# Reading a minibinder interface, mutation by mutation

An arginine sits on a helix of 2-C-methyl-D-erythritol 2,4-cyclodiphosphate synthase from Kosmotoga olearia, offering a long stem to pack against and a charged tip to pair with. Our 90-residue minibinder lays its sheet across that helix.

Target sequence: MYRVGIGFDAHPLEANKKGLYLGGVKVSEEYSSIGHSDGDALIHAIVDAILGATNAGNIGIWFPENEENRGRRSTEFLEIIRKKILAGKYEILNIDSVIIIDKVRMNPHIENIRLKLARILGISKGNINVKPKSGNTLYGNSVSVYAVCMLKKVGT

Starting binder: MEKLYRVFISDPEGNAKIKNINRKELKKLIAKLEKLADGIKGNKLPFYLFPAITPDGDIFVDAEPPRSEEARIDSYELTKKFIKELKALL

A model of the two together, with the target as the first chain:
């Protein structure tokens, strides 16, 4: 049985030295996303896609914006989802994504992002794609991410 | 022709880089990881390691800031497992 999930996340950017994280990799020293956690919109969208594909709710239910989650790295959220939802139940066939961002040149970071996600999810980087796009000034100072995953349910 | 190992390194601040190392450098990396594992076990380091060899055979050394005691124990055990896997490449 095959299942598809879609996820989306977006954050305003703020000029500072905190760093911008996408896929667990720092891609900018000049901007950060505004959020409760590290604001990693790529990981958030991927988590949301996996939750959609497994009918397991949404990221807000699993990782609410509370004191326990303040300052946590989103790589930890993805690890939790892998362990609790995917392990022994679903195989990831592929992940595809679009990152809409004007303020950061993404191409130098794509291979590191694919590798980091592959490490966290325990899959081949050949099954993970990350496609940066310009917002053509339509989206302002922000980052937006769409993610899609295809899963195969493993037998019992 | 000398065999090279591609190593992906991520520091606690999320900076990532790729290095190609030879067998001698891999032995040195293993020795350094043994010392870091001891430091994680003793709670003496300002970071934890979450390393892996990926299904593609890529060697990933991932460092993150300290979190919980459970995370410290996990980091130690993952690093010990990783060291065994690296030694098997020699």
């Amino acid at each position: 049985m095959y299942r598809v999930g879609i996820g989306f996340d977006a954050h305003p950017l703020e000029a500072n030295k905190k760093g911008l994280y996408l896929g667990g990799v720092k891609v900018s020293e000049e901007y950060s996303s505004i959020g409760h956690s590290d604001g990693d919109a790529l990981i958030h969208a991927i988590v949301d896609a996996i939750l959609g594909a497994t009918n397991a709710g949404n990221i807000g239910i699993w990782f609410p914006e509370n004191e326990e989650n303040r300052g946590r790295r989103s790589t930890e959220f993805l690890e939790i989802i892998r362990k609790k939802i995917l392990a022994g139940k679903y195989e990831i066939l592929n992940i595809d994504s679009v990152i809409i961002i004007d303020k950061v040149r993404m191409n130098p970071h794509i291979e590191n992002i694919r590798l980091k996600l592959a490490r966290i999810l325990g899959i081949s980087k050949g099954n993970i794609n990350v496609k940066p796009k310009s917002g053509n000034t339509l989206y302002g100072n922000s980052v937006s991410v769409y993610a899609v995953c295809m899963l195969k349910k493993v037998g019992t | 022709m000398e065999k090279l190992y591609r190593v992906f390194i991520s520091d606690p601040e999320g900076n990532a880089k790729i290095k190609n190392i030879n067998r001698k450098e891999l032995k040195k990396l293993i020795a350094k990881l043994e010392k870091l594992a001891d430091g994680i076990k003793g709670n003496k380091l300002p970071f934890y390691l979450f390393p892996a060899i990926t299904p593609d055979g890529d060697i990933f050394v991932d460092a993150e800031p300290p979190r919980s005691e459970e995370a410290r124990i996990d980091s130690y055990e993952l690093t010990k497992k990783f060291i065994k896997e690296l030694k098997a490449l020699l």

The arginine is target R119; residues not marked as the target's belong to the binder. Every structure, gain, loss and tie here is computed rather than measured. Each trial mutates the best design so far, called the current lead.

## 1. D58→A and F60→V

On strand 4, D58 touches target L115 and pairs with target K125, while F60 covers target L115, K116 and R119. Do D58→A and F60→V make the binder stickier?

Result: Yes, far stickier by prediction, and this becomes the current lead.

A58 only grazes target L115, and V60 rests on target R119. Both D58's and D56's salt bridges to target K125 go, but F8 gains target N112 and K116, and A16 reaches target V25. Smaller side chains may let the sheet settle closer, though neither mutation is tested alone.

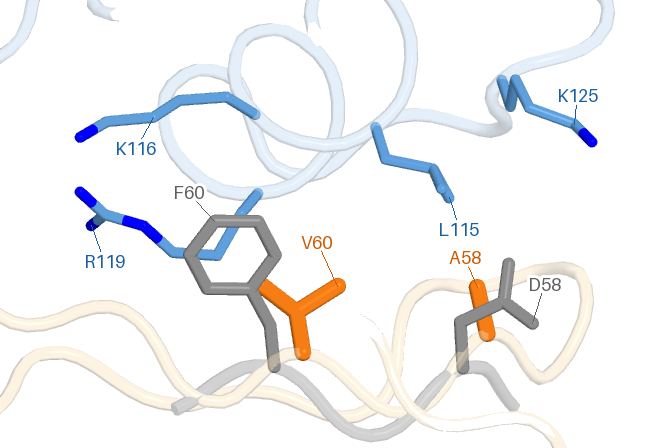
D58→A and F60→V beside target L115, K116, R119 and K125, with old side chains gray, new ones orange and target residues blue. These views use one predicted model apiece and draw its polar contacts as dashes; the text follows the consensus of the predictions, so the two can differ.

## 2. A58→N

A58 makes only glancing contact with target L115. Should we worry about A58→N?

Result: No, it seems to leave predicted binding alone. The current lead stays.

N58 packs against target L115, while S10 loses its hydrogen bond to target K116 and A16 leaves target V25. Gains and losses may cancel.

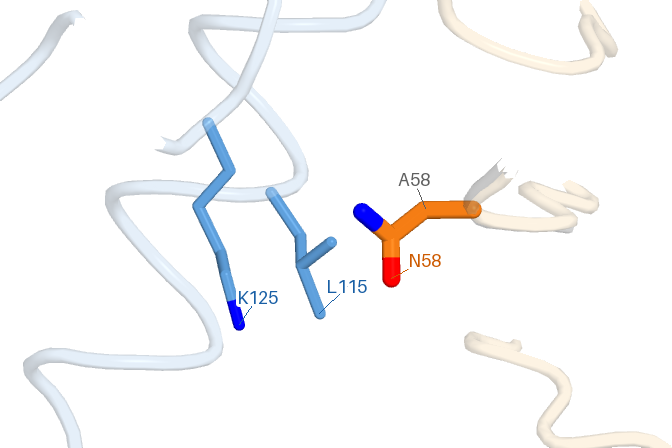
A58→N beside target L115 and K125.

## 3. A52→G

A52, on strand 3, rests against target R119. Would A52→G compromise the binder's hold?

Result: Yes, the modelled hold weakens, so alanine stays.

Glycine hardly reaches target R119, and D62 stops packing there too. The methyl group probably helps seat the arginine, and glycine may also loosen the strand.

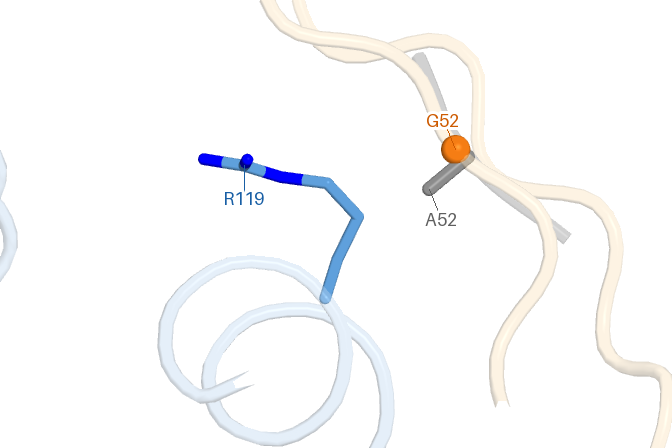
A52→G beside target R119.

## 4. F8→L, P46→D, A58→N and D74→E

F8, on strand 1, covers target N112, L115 and K116. Loop residue P46 has no lasting contact, A58 grazes target L115, and D74 on helix 2 pairs with target K83. Is the binder worse after these four mutations?

Result: No, it is predicted to bind slightly better. All four enter the current lead.

L8 keeps the same partners, suggesting that a ring is unnecessary. N58 and V60 pack on target L115, E74 keeps the salt bridge despite nearing target E79, and D46 stays uninvolved. No single mutation can take the credit.

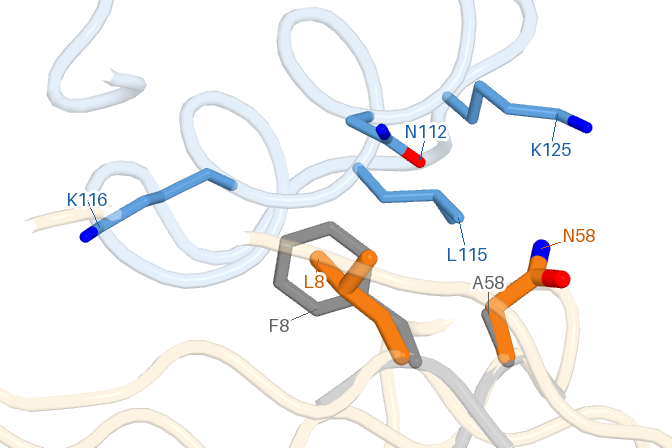
F8→L and A58→N beside target N112, L115, K116 and K125.

## 5. E13→V

Loop residue E13 makes a backbone hydrogen bond to target Y21 and a salt bridge to target K26. How does E13→V affect recognition?

Result: Predicted recognition suffers slightly, so glutamate stays.

The backbone bond survives, but valine cannot pair with lysine. That loss, or an awkward fit for a β-branched residue in this loop, could explain the dip.

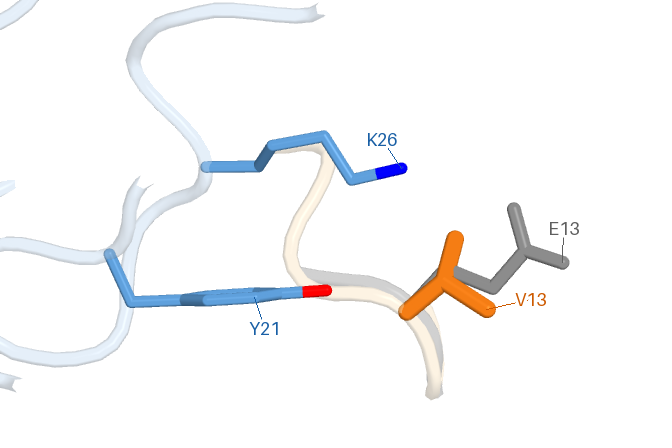
E13→V beside target Y21 and K26.

## 6. N15→S, T54→W, D56→Q and P65→E

In the sheet, N15 brushes target K26 and E29, and T54 touches target A118. In the loops, D56 meets target S124 and hydrogen-bonds to target K125's backbone, while P65 leans on target R73. Do these mutations leave binding intact?

Result: No, predicted binding is severely impaired, and the set is dropped.

The binder can no longer be placed reliably. Tryptophan may be too bulky here, but any of the four could contribute.

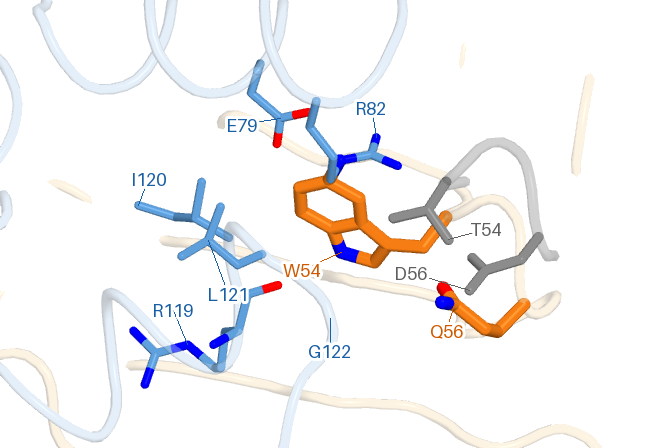
T54→W and D56→Q, with the old binder overlaid on the new pose, near target E79, R82 and R119 to G122.

## 7. I18→E and N58→L

I18, on strand 2, packs against target E111 and L115; N58 also touches that leucine. Do I18→E and N58→L make the binder stickier?

Result: No, it is predicted to be far less sticky. Neither is kept.

No trustworthy pose emerges. Replacing a greasy contact with a negative charge beside target E111 is a plausible cause, though N58→L cannot be cleared.

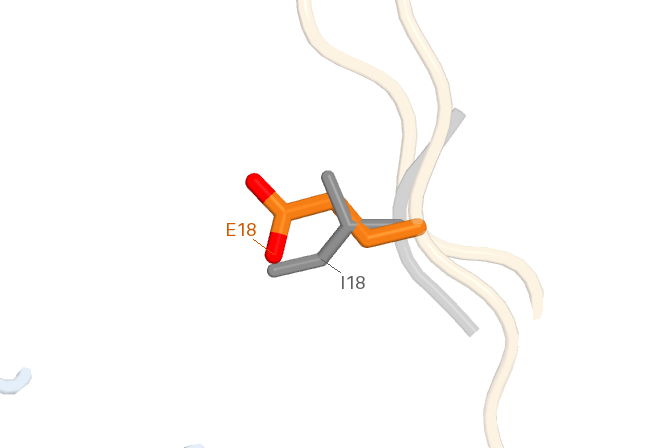
I18→E, with the old binder overlaid on the new pose and no target residue near enough to draw.

## 8. S10→T

S10, on strand 1, hydrogen-bonds to target K116. Is S10→T cause for concern?

Result: No, it slightly enhances predicted binding and joins the current lead.

T10 loses that bond and only skims the lysine, so contacts don't explain the gain. Threonine's preference for strands might.

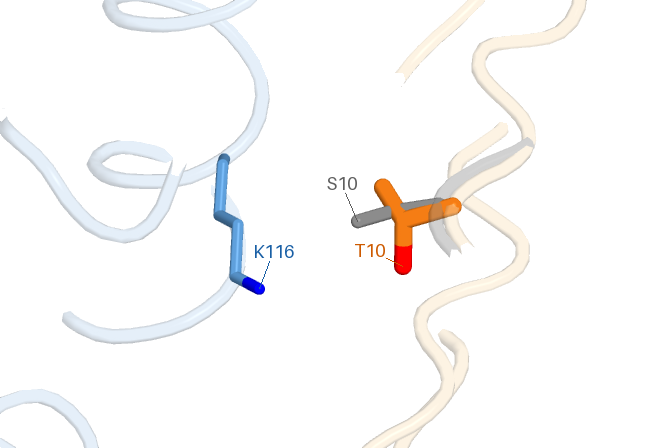
S10→T beside target K116.

## 9. E13→L and F50→Y

Loop residues E13 and F50 make backbone hydrogen bonds to target Y21 and R119, respectively. Would E13→L and F50→Y compromise the hold?

Result: Unlikely; the computed hold is about the same, and the current lead stands.

Both bonds persist. E13 already lacks its salt bridge in this lead, so replacing it may cost little.

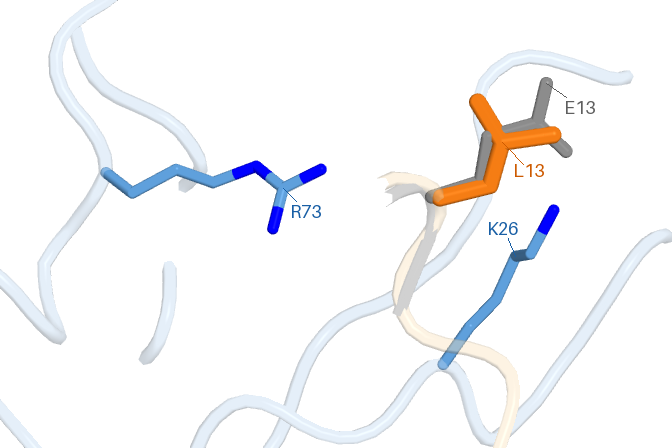
E13→L beside target K26 and R73.

## 10. R6→E, E13→D, G42→E and P65→K

R6, on strand 1, pairs with target E111 but lies near the positive target K125. E13 bonds to target Y21, P65 touches target R73, and G42 on helix 1 has no regular partner. Is the binder worse after these mutations?

Result: No, it is expected to bind about equally. None carries forward.

E6 disengages, E42 stays clear, and D13 and K65 keep their partners, the latter despite like charges. Losing R6 removes both an attraction and a repulsion, which may balance.

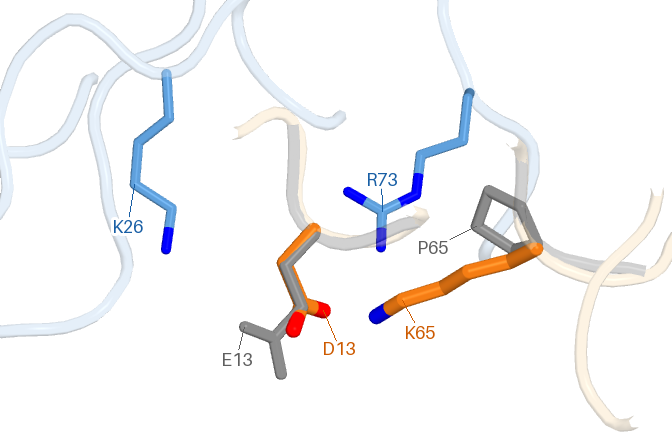
E13→D and P65→K beside target K26 and R73.

## 11. R67→H

Loop residue R67 lies against target E76. What does R67→H do to recognition?

Result: Modelled recognition looks essentially the same, so arginine stays.

Histidine keeps the contact and adds a hydrogen bond, and E13 regains target K26. P65 leaves target R73, perhaps offsetting those gains.

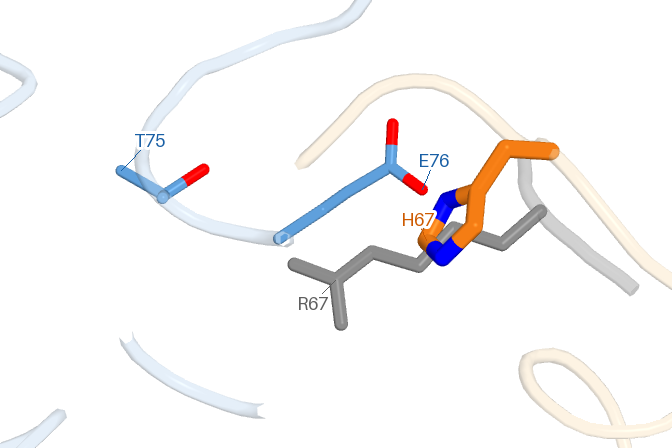
R67→H beside target T75 and E76.

## 12. P55→Q and P65→E

Both prolines sit in loops, P55 against target G122 and I123, and P65 against target R73. Do P55→Q and P65→E leave binding intact?

Result: No, they impair predicted binding, and both prolines stay.

Q55 hydrogen-bonds to target G122's backbone and touches target I123 and S124, while E65 scarcely reaches target R73. New polar contacts may not repay the lost rigidity of one or both loops.

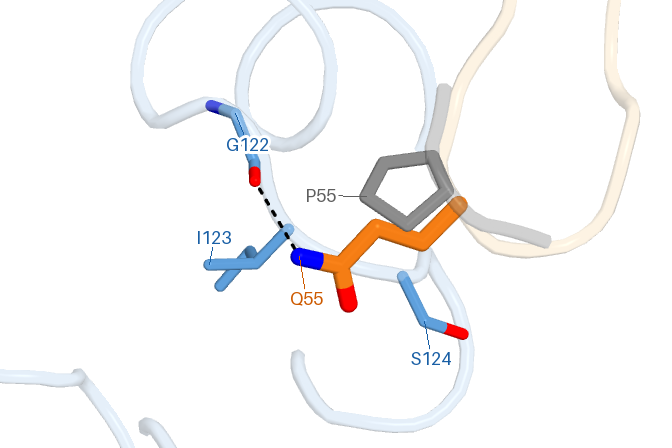
P55→Q beside target G122, I123 and S124.

## 13. P65→K

P65 still rests on target R73. Does P65→K alone make the binder stickier?

Result: No, it is about equally sticky by prediction. The current lead is unchanged.

K65 keeps the packing and makes a backbone hydrogen bond to target R73, while P12 loses its own. Proline itself therefore seems dispensable here.

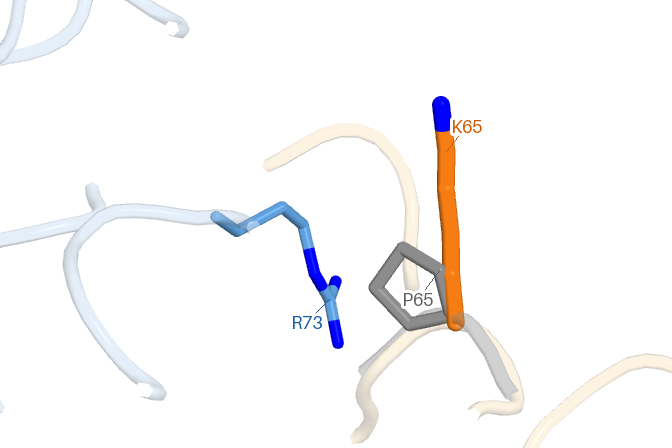
P65→K beside target R73.

## 14. D56→Y, V60→F, A63→W and P65→E

D56 meets target S124 and K125, V60 touches target R119, loop residue A63 grazes target K116, and P65 contacts target R73. Should these four mutations worry us?

Result: Yes, binding is predicted to worsen greatly, and the set is dropped.

There is no dependable pose to inspect. Three added aromatics may crowd the interface, but their effects cannot be separated from each other or from P65→E.

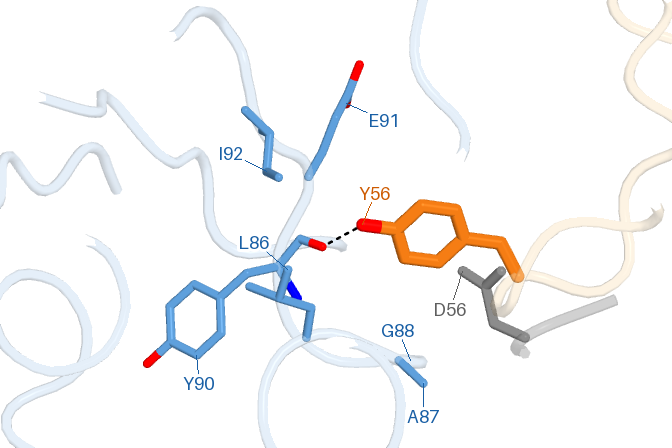
D56→Y, with the old binder overlaid on the new pose, near target L86, A87, G88, Y90, E91 and I92.

## What this target wants

The best design comes from trial 8 and is predicted to bind far better than the start. It carries F8→L, S10→T, P46→D, D58→N, F60→V and D74→E.

Final binder: MEKLYRVLITDPEGNAKIKNINRKELKKLIAKLEKLADGIKGNKLDFYLFPAITPDGNIVVDAEPPRSEEARIESYELTKKFIKELKALL

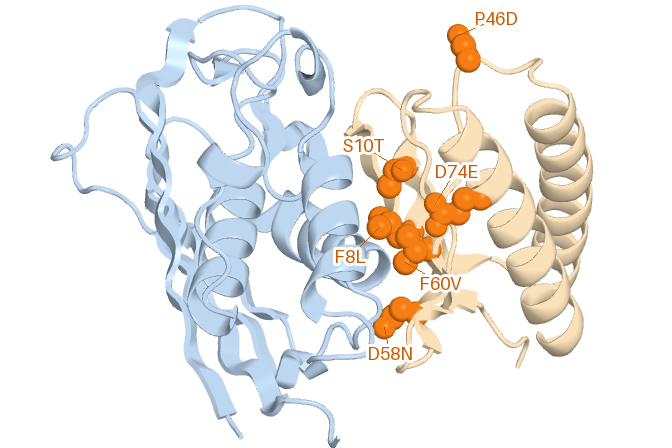
The final complex, with the target pale blue, the binder pale orange and side chains changed from the start as orange spheres.

The predictions favor a sheet of modest nonpolar side chains: L8 and I18 against target L115, and A52 and V60 against target R119. Threonine is slightly preferred at 10, and alanine or asparagine serves at 58.

Polar contacts surround this core. D62 pairs with target K116 and R119, E64 with target K116, and E74 with target K83, while positions 12 to 14 and 50 make backbone hydrogen bonds. D62 and E64 are never mutated, so their importance is inferred.

The predictions disfavor glycine at 52 and, mildly, valine at 13. Grouped mutations also suggest avoiding negative charge at 18, losing P55, and bulky aromatics at 54, 56, 60 or 63. Leucine at 58 and glutamate at 65 appear only in poorer combinations, so they deserve caution too.